Tuning a nanobody against a Sulfurimonas exopolyphosphatase-like protein

The target is an exopolyphosphatase-like protein from Sulfurimonas, possibly just one domain of it. The binder is a 124-residue nanobody, numbered sequentially rather than by an antibody scheme.

Target sequence: MIAFNDIDNAKHIVIRTDANSFANANALYSYILSKHKKVSLVITQKIDARVLFLPWYAKQRESLPASADLIIEAQPDTIALFDTLKKNDITINQKMATALFAGLLEFTEGFLNDTCNGTAFAVASELIELKAEYLTCKEFLQKRESLALFRLKSLMYKNMVQSSNAQIVNMYISDEDLKCSGATQKDVQKVLKEVLKIVHVKEVRLYKSDDNNKILKSIKEI

Starting nanobody: QVKLEESGGGSVQTGGSLRLTCAASGRTSRIREMGWFRQAPGKEREFVSGIKLSDGSTGYADSVKGRFTISRDNAKNTVDLQMNSLKPEDTAIYYCAAVKLLPGTEYIFYKVYWGQGTQVTVSS

The two are predicted to dock like this:
Amino acid sequence: MIAFNDIDNAKHIVIRTDANSFANANALYSYILSKHKKVSLVITQKIDARVLFLPWYAKQRESLPASADLIIEAQPDTIALFDTLKKNDITINQKMATALFAGLLEFTEGFLNDTCNGTAFAVASELIELKAEYLTCKEFLQKRESLALFRLKSLMYKNMVQSSNAQIVNMYISDEDLKCSGATQKDVQKVLKEVLKIVHVKEVRLYKSDDNNKILKSIKEI
Amino acid sequence: QVKLEESGGGSVQTGGSLRLTCAASGRTSRIREMGWFRQAPGKEREFVSGIKLSDGSTGYADSVKGRFTISRDNAKNTVDLQMNSLKPEDTAIYYCAAVKLLPGTEYIFYKVYWGQGTQVTVSS
Repeated sequence: MIAFNDIDNAKHIVIRTDANSFANANALYSYILSKHKKVSLVITQKIDARVLFLPWYAKQRESLPASADLIIEAQPDTIALFDTLKKNDITINQKMATALFAGLLEFTEGFLNDTCNGTAFAVASELIELKAEYLTCKEFLQKRESLALFRLKSLMYKNMVQSSNAQIVNMYISDEDLKCSGATQKDVQKVLKEVLKIVHVKEVRLYKSDDNNKILKSIKEI
Repeated sequence: QVKLEESGGGSVQTGGSLRLTCAASGRTSRIREMGWFRQAPGKEREFVSGIKLSDGSTGYADSVKGRFTISRDNAKNTVDLQMNSLKPEDTAIYYCAAVKLLPGTEYIFYKVYWGQGTQVTVSS
């Protein structure tokens, strides 16, 4: 439950968010504005330009404003946020619906991960009926990828090596690979998850090739 | 419910050093972050530095990186700002801020508390 008394009593509300919760923070921003309250959007991580279409993207800032008296920490679970808004009889306008649809796509990884269930599809359907710009969300979040990501894939796929009867894929990255590709750590995570889709692969291990092959992370099949 | 008291302000010449301390008192359980803001005459209050009390991670405004260091003393409920290589443009009222976690429901809410401020003056 959102604490409405705390919102009503606040003079300047800050919505604080990481990259994973940014779309949900945009929906909250629209809601707080509808309450005629001063609102600011504070980021804790760099926000990918692929979400530039969100209505409050340009309002992001890195530091807490001096007049802030309440902080709401945005969460990545869009299904829980939608349920909370509905249970409190909050009207979801088109800007909110668009932001929630974007958040749902990120939370479910395009309806592919284990957070996706019948409820996720019901929420998506209702957001579309609320006139969410869902084709825009899909275009920017699912259909298009950066050139940097494609360059990173080329560098990382080139040197990957299977082990343990093909159940493990070993992948390698250097600081130069990140520099040459222009990719981010989020892009690296996308490559690892994509390789985990290979049939019979149970684990993907990432090594630092310019630091004596120091292990950086390992991800496993859920 | 949370009271913040700043100390350590004063006058210093360019290139000098000062150490500010912010002491939190009252219902201080659940304070998760503390930090410093400053306000020069005729300007808006701006972020200077912050520290997360859970893991000690720190943040700094670009204008103070390499010169200022924020640290904490969990035993005393204090946060210090060591200010080195001070410049006239660092002249301001410095405010302590604390971010306290409110009892949770489905979303995480924090209340922000501010101190009264302490004057720092850097003369040429």

The site centers on a target strand running from L70 to E73, with R16 on another strand nearby. It also takes in a loop around L64 and A66, and helical surfaces near A3 and L81. The nanobody approaches mainly through its CDR3 loop, with additional contacts from CDR1 and the framework.

All structures here are computed, so read every effect on binding as a prediction rather than a measurement. Each variant is built on and compared with the reference, meaning the best design so far.

1. The E33→Q variant is predicted to perform worse against the target than the reference. E33, in CDR1, forms a salt bridge with the target's R16. Glutamine has nearly the same shape but no charge, and with it the nanobody has no reliably modeled binding position. The charge pair probably helps to anchor the complex, and E33 stays.

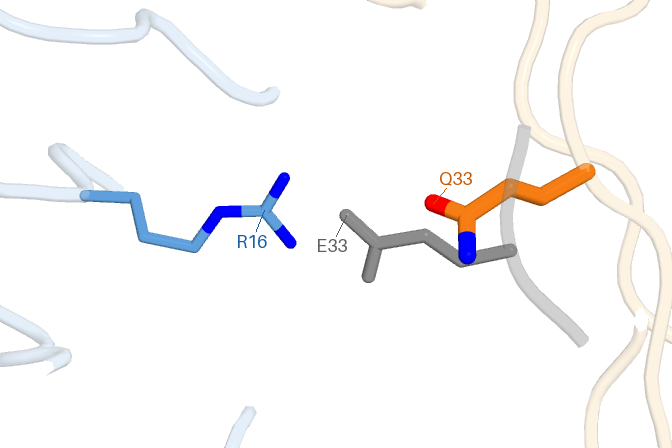
E33→Q beside the target's R16, with the old side chain in gray, the new one in orange and target residues in blue. In every panel, a dashed line is a polar contact in that particular model; the text counts only contacts that most of the models share.

2. Placing F109→L in the reference shifts predicted binding favorably. The CDR3 phenylalanine lies against the target's I2, A3, D6, I7, L70 and I72. Leucine keeps only A3 and I72, while the nanobody's Y107 gains a hydrogen bond to the backbone of target L81. Touching more residues is not automatically better: a smaller hydrophobic side chain may let the loop settle more comfortably. L109 joins the reference.

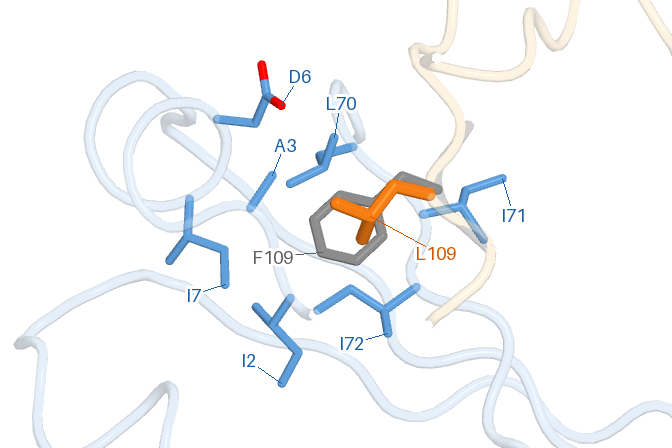
F109→L with target residues I2, A3, D6, I7, L70, I71 and I72.

3. Modeling suggests that Y110→R greatly loosens binding relative to the reference. Y110, in CDR3, makes a backbone-to-backbone hydrogen bond with the target's I71 and also rests against that residue. The arginine variant yields no trustworthy complex. A flexible, charged side chain is plausibly a poor cover for isoleucine, especially with the target's positive R16 nearby.

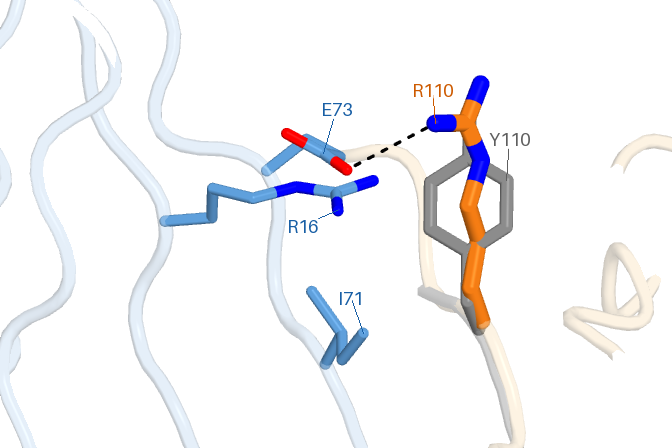
Y110→R with target residues R16, I71 and E73.

4. The L102→E mutant should bind much less avidly than the reference, by prediction. This CDR3 leucine only grazes the target's D6 and L70, yet with glutamate the docking becomes uncertain. A negative charge beside an aspartate and a leucine is likely to be unwelcome, so even a marginal contact can restrict the chemistry a position accepts.

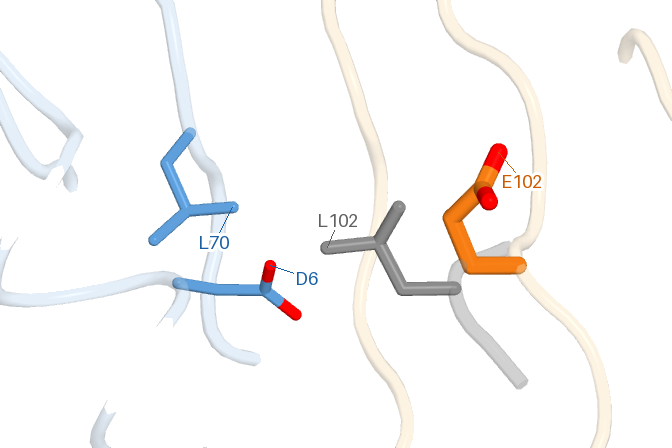
L102→E with target residues D6 and L70.

5. Following E33→D and Y110→W together, the complex shows severely impaired predicted binding. The reference pairs E33 with target R16 and Y110 with target I71, but this variant has no dependable placement. Aspartate keeps the charge with less reach, and tryptophan keeps the aromatic character with more bulk. Either could be responsible, and this variant cannot separate them.

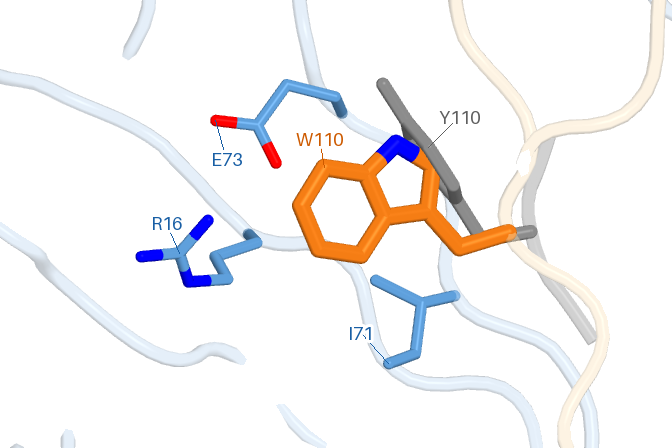
The Y110→W replacement with target residues R16, I71 and E73.

6. M34→A with L102→I may make the nanobody a more potent binder than the reference, according to the model. Position 34, in CDR1, has no consistent target contact before or after. At 102, isoleucine turns a glancing touch into real packing against target D6, although the hydrogen bond from Y107 to target L81 disappears. The branched side chain may fit this edge better, but an indirect effect of A34 is also possible. Both replacements carry forward, with neither credited alone.

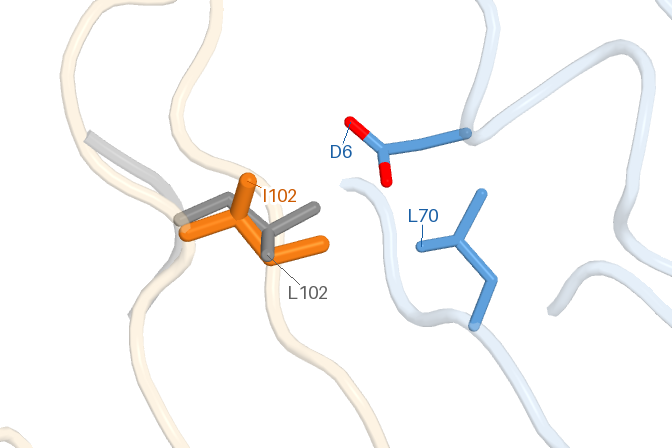
The L102→I replacement with target residues D6 and L70.

7. The variant combining L109→Y and Y110→R is predicted to perform far worse than the reference. L109 and Y110 sit against the target's I72 and I71 respectively, and the altered loop finds no convincing position. Tyrosine may crowd the space that leucine fills. However, R110 was already very damaging alone in variant 3, so this says little about Y109.

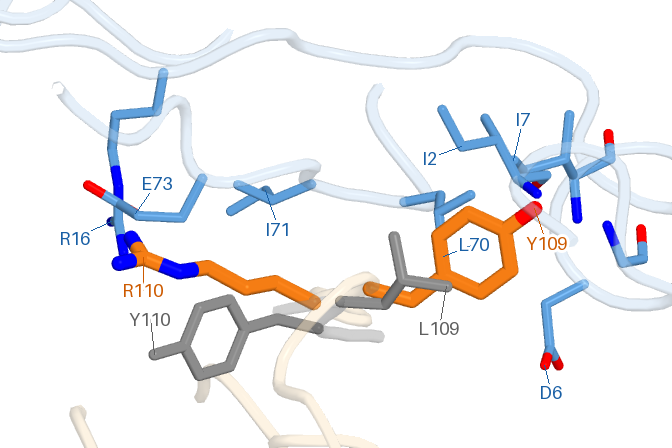
L109→Y and Y110→R overlaid on the earlier design's pose, with target residues I2, F4, D6, I7, R16, L70, I71 and E73.

8. Introducing Y110→W by itself shifts predicted binding sharply for the worse. Tyrosine's backbone bond and packing with target I71 give way to an unresolved binding position, even with E33 intact. Being aromatic is evidently not enough, and the larger double ring may not fit along the strand. This replacement could account for variant 5, which leaves the effect of D33 unknown.

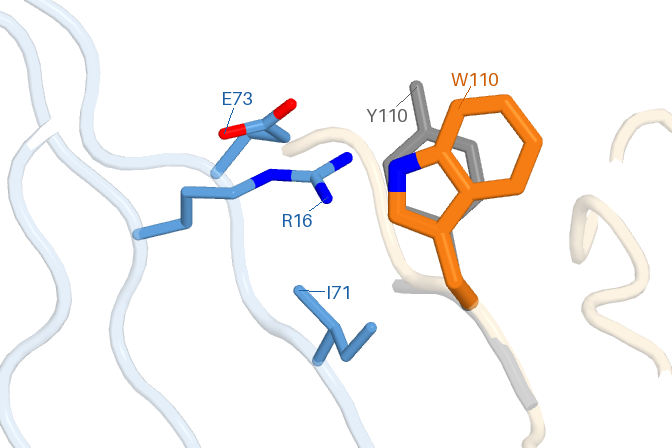
Y110→W with target residues R16, I71 and E73.

9. The model suggests that Y110→P loosens binding drastically compared with the reference. No credible arrangement replaces the tyrosine's contacts with target I71. Proline removes the aromatic ring, lacks a backbone NH to donate and constrains the chain, any of which could disrupt pairing with the target strand.

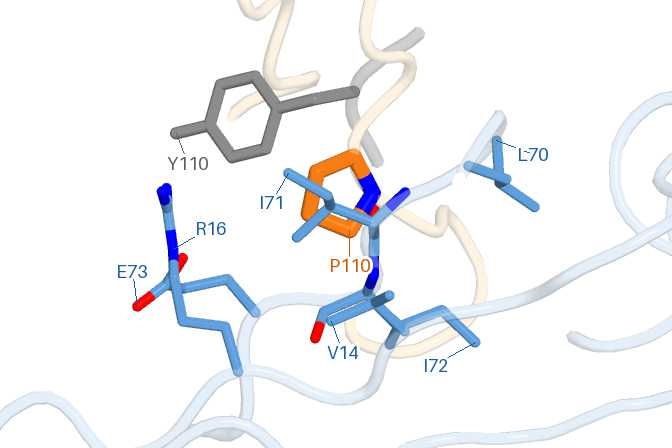
Y110→P overlaid on the earlier design's pose, with target residues V14, R16, L70, I71, I72 and E73.

10. The E33→Q mutant, now made in the updated reference, is expected to bind far less avidly. As in variant 1, removing the charge that pairs with target R16 leaves the nanobody's placement in doubt. The replacements adopted since then do not appear to make that salt bridge dispensable.

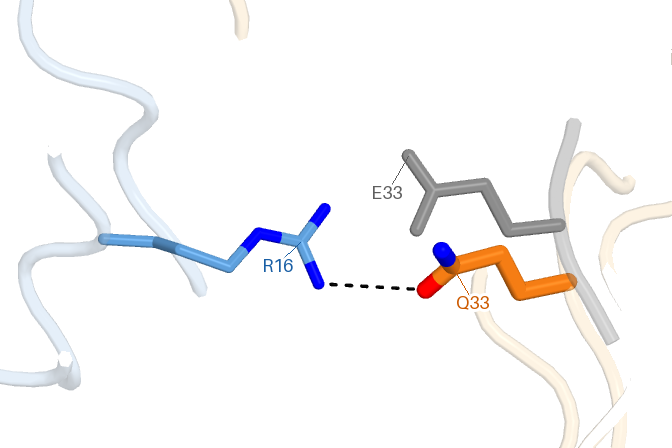
E33→Q with the target's R16.

11. After V112→N, the complex shows strongly impaired predicted binding. V112, in CDR3, hydrogen-bonds backbone to backbone with target D69 and nestles against D69 and I71. The asparagine variant cannot be placed with confidence. Asparagine could in principle make the same backbone bond, so the likelier cost is losing valine's hydrophobic surface and its preference for an extended backbone.

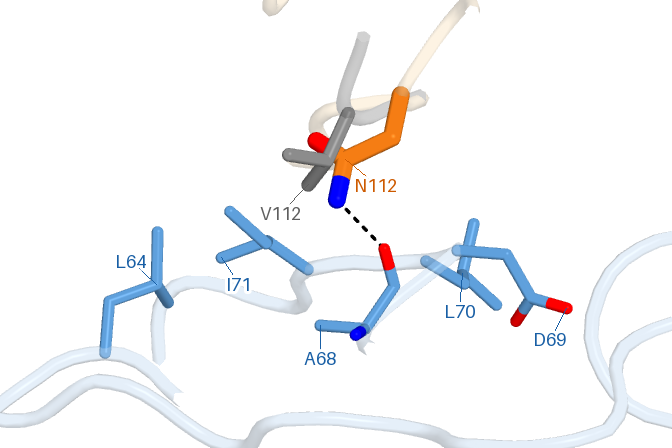
V112→N with target residues L64, A68, D69, L70 and I71.

12. I102→V with Y110→F is predicted to make the nanobody less potent at binding than the reference. The shorter valine only brushes target D6, where isoleucine packs against it. Phenylalanine preserves both the backbone bond and the packing with target I71, suggesting that a single six-membered ring suits position 110. The cost could come from the thinner contact at 102, the missing tyrosine hydroxyl, or both.

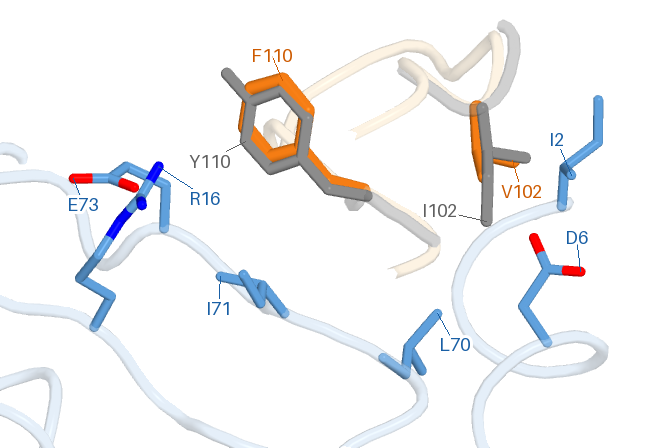
I102→V and Y110→F with target residues I2, D6, R16, L70, I71 and E73.

13. Against the target, the Y107→L variant is predicted to outperform the reference. The CDR3 tyrosine contacts the target's I2, L28 and L81, whereas leucine lies against F4 and T84. The nanobody's E106 also gains packing on target T84, and Y110 on target E73. A compact hydrophobic side chain seems to let this stretch of loop reseat against the helices, benefiting its neighbors too. L107 enters the reference.

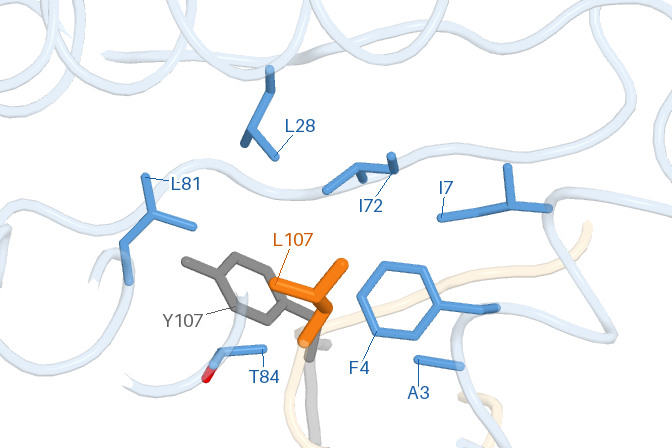
Y107→L with target residues A3, F4, I7, L28, I72, L81 and T84.

14. Adding E33→K and V112→Q to the reference shifts predicted binding very unfavorably. Lysine puts a positive charge near target R16 in place of the salt bridge. Glutamine keeps the backbone bond to target D69 and contacts A68, D69 and I71, but the nanobody's V99 and Y110 both lose their packing on I71. A new salt bridge from framework E44 to target R61 does not compensate. Charge repulsion and disturbed packing are both plausible causes, and their shares cannot be separated.

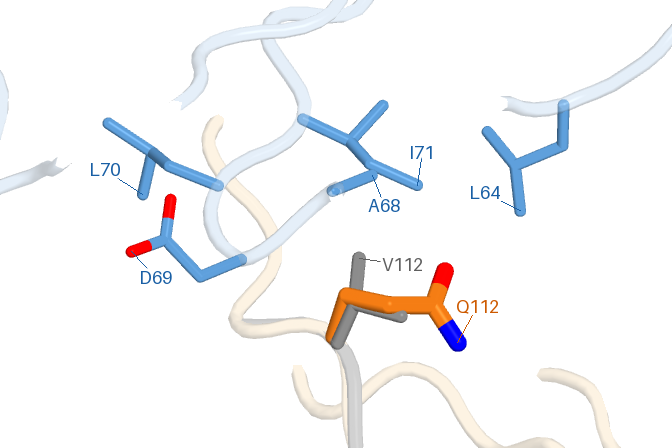
The V112→Q replacement with target residues L64, A68, D69, L70 and I71.

The best design overall is variant 13, which carries M34→A, L102→I, Y107→L and F109→L. It is predicted to bind far better than the starting nanobody, and its interface is modeled with confidence.

Final nanobody: QVKLEESGGGSVQTGGSLRLTCAASGRTSRIREAGWFRQAPGKEREFVSGIKLSDGSTGYADSVKGRFTISRDNAKNTVDLQMNSLKPEDTAIYYCAAVKLIPGTELILYKVYWGQGTQVTVSS

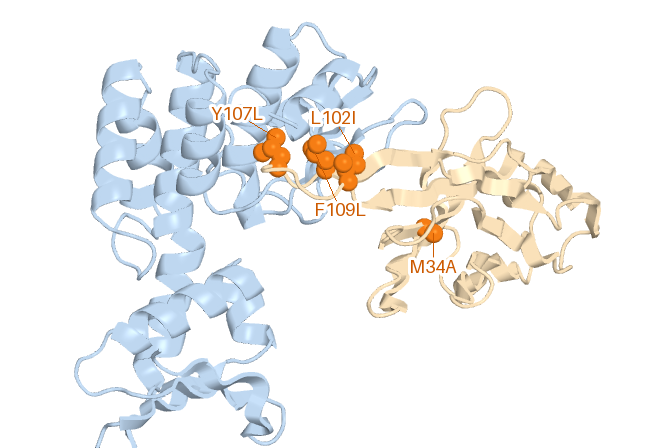
The whole final complex, with the target in pale blue, the nanobody in pale orange and side chains that differ from the start as orange spheres.

The predictions favor a binder that pairs its backbone with the target's exposed strand edge. Nanobody residues I108, Y110 and V112 hydrogen-bond to target E73, I71 and D69 respectively, while V99, Y110 and V112 cover I71. Tyrosine is the best-supported choice at 110 and valine at 112. Glutamate is favored at 33, opposite target R16. Framework residues F37, R45 and W114 hold the target's L64–A66 loop, though no variant tests them.

Toward the helices, the models prefer medium-sized aliphatic side chains. Leucine beats the original aromatic at both 107, facing target F4 and T84, and 109, facing target D6 and I72. Isoleucine at 102 also meets D6, though its benefit is seen only together with A34. The same predictions argue against glutamine or a positive charge at 33, glutamate at 102, arginine, tryptophan or proline at 110, and a polar amide at 112, most clearly asparagine.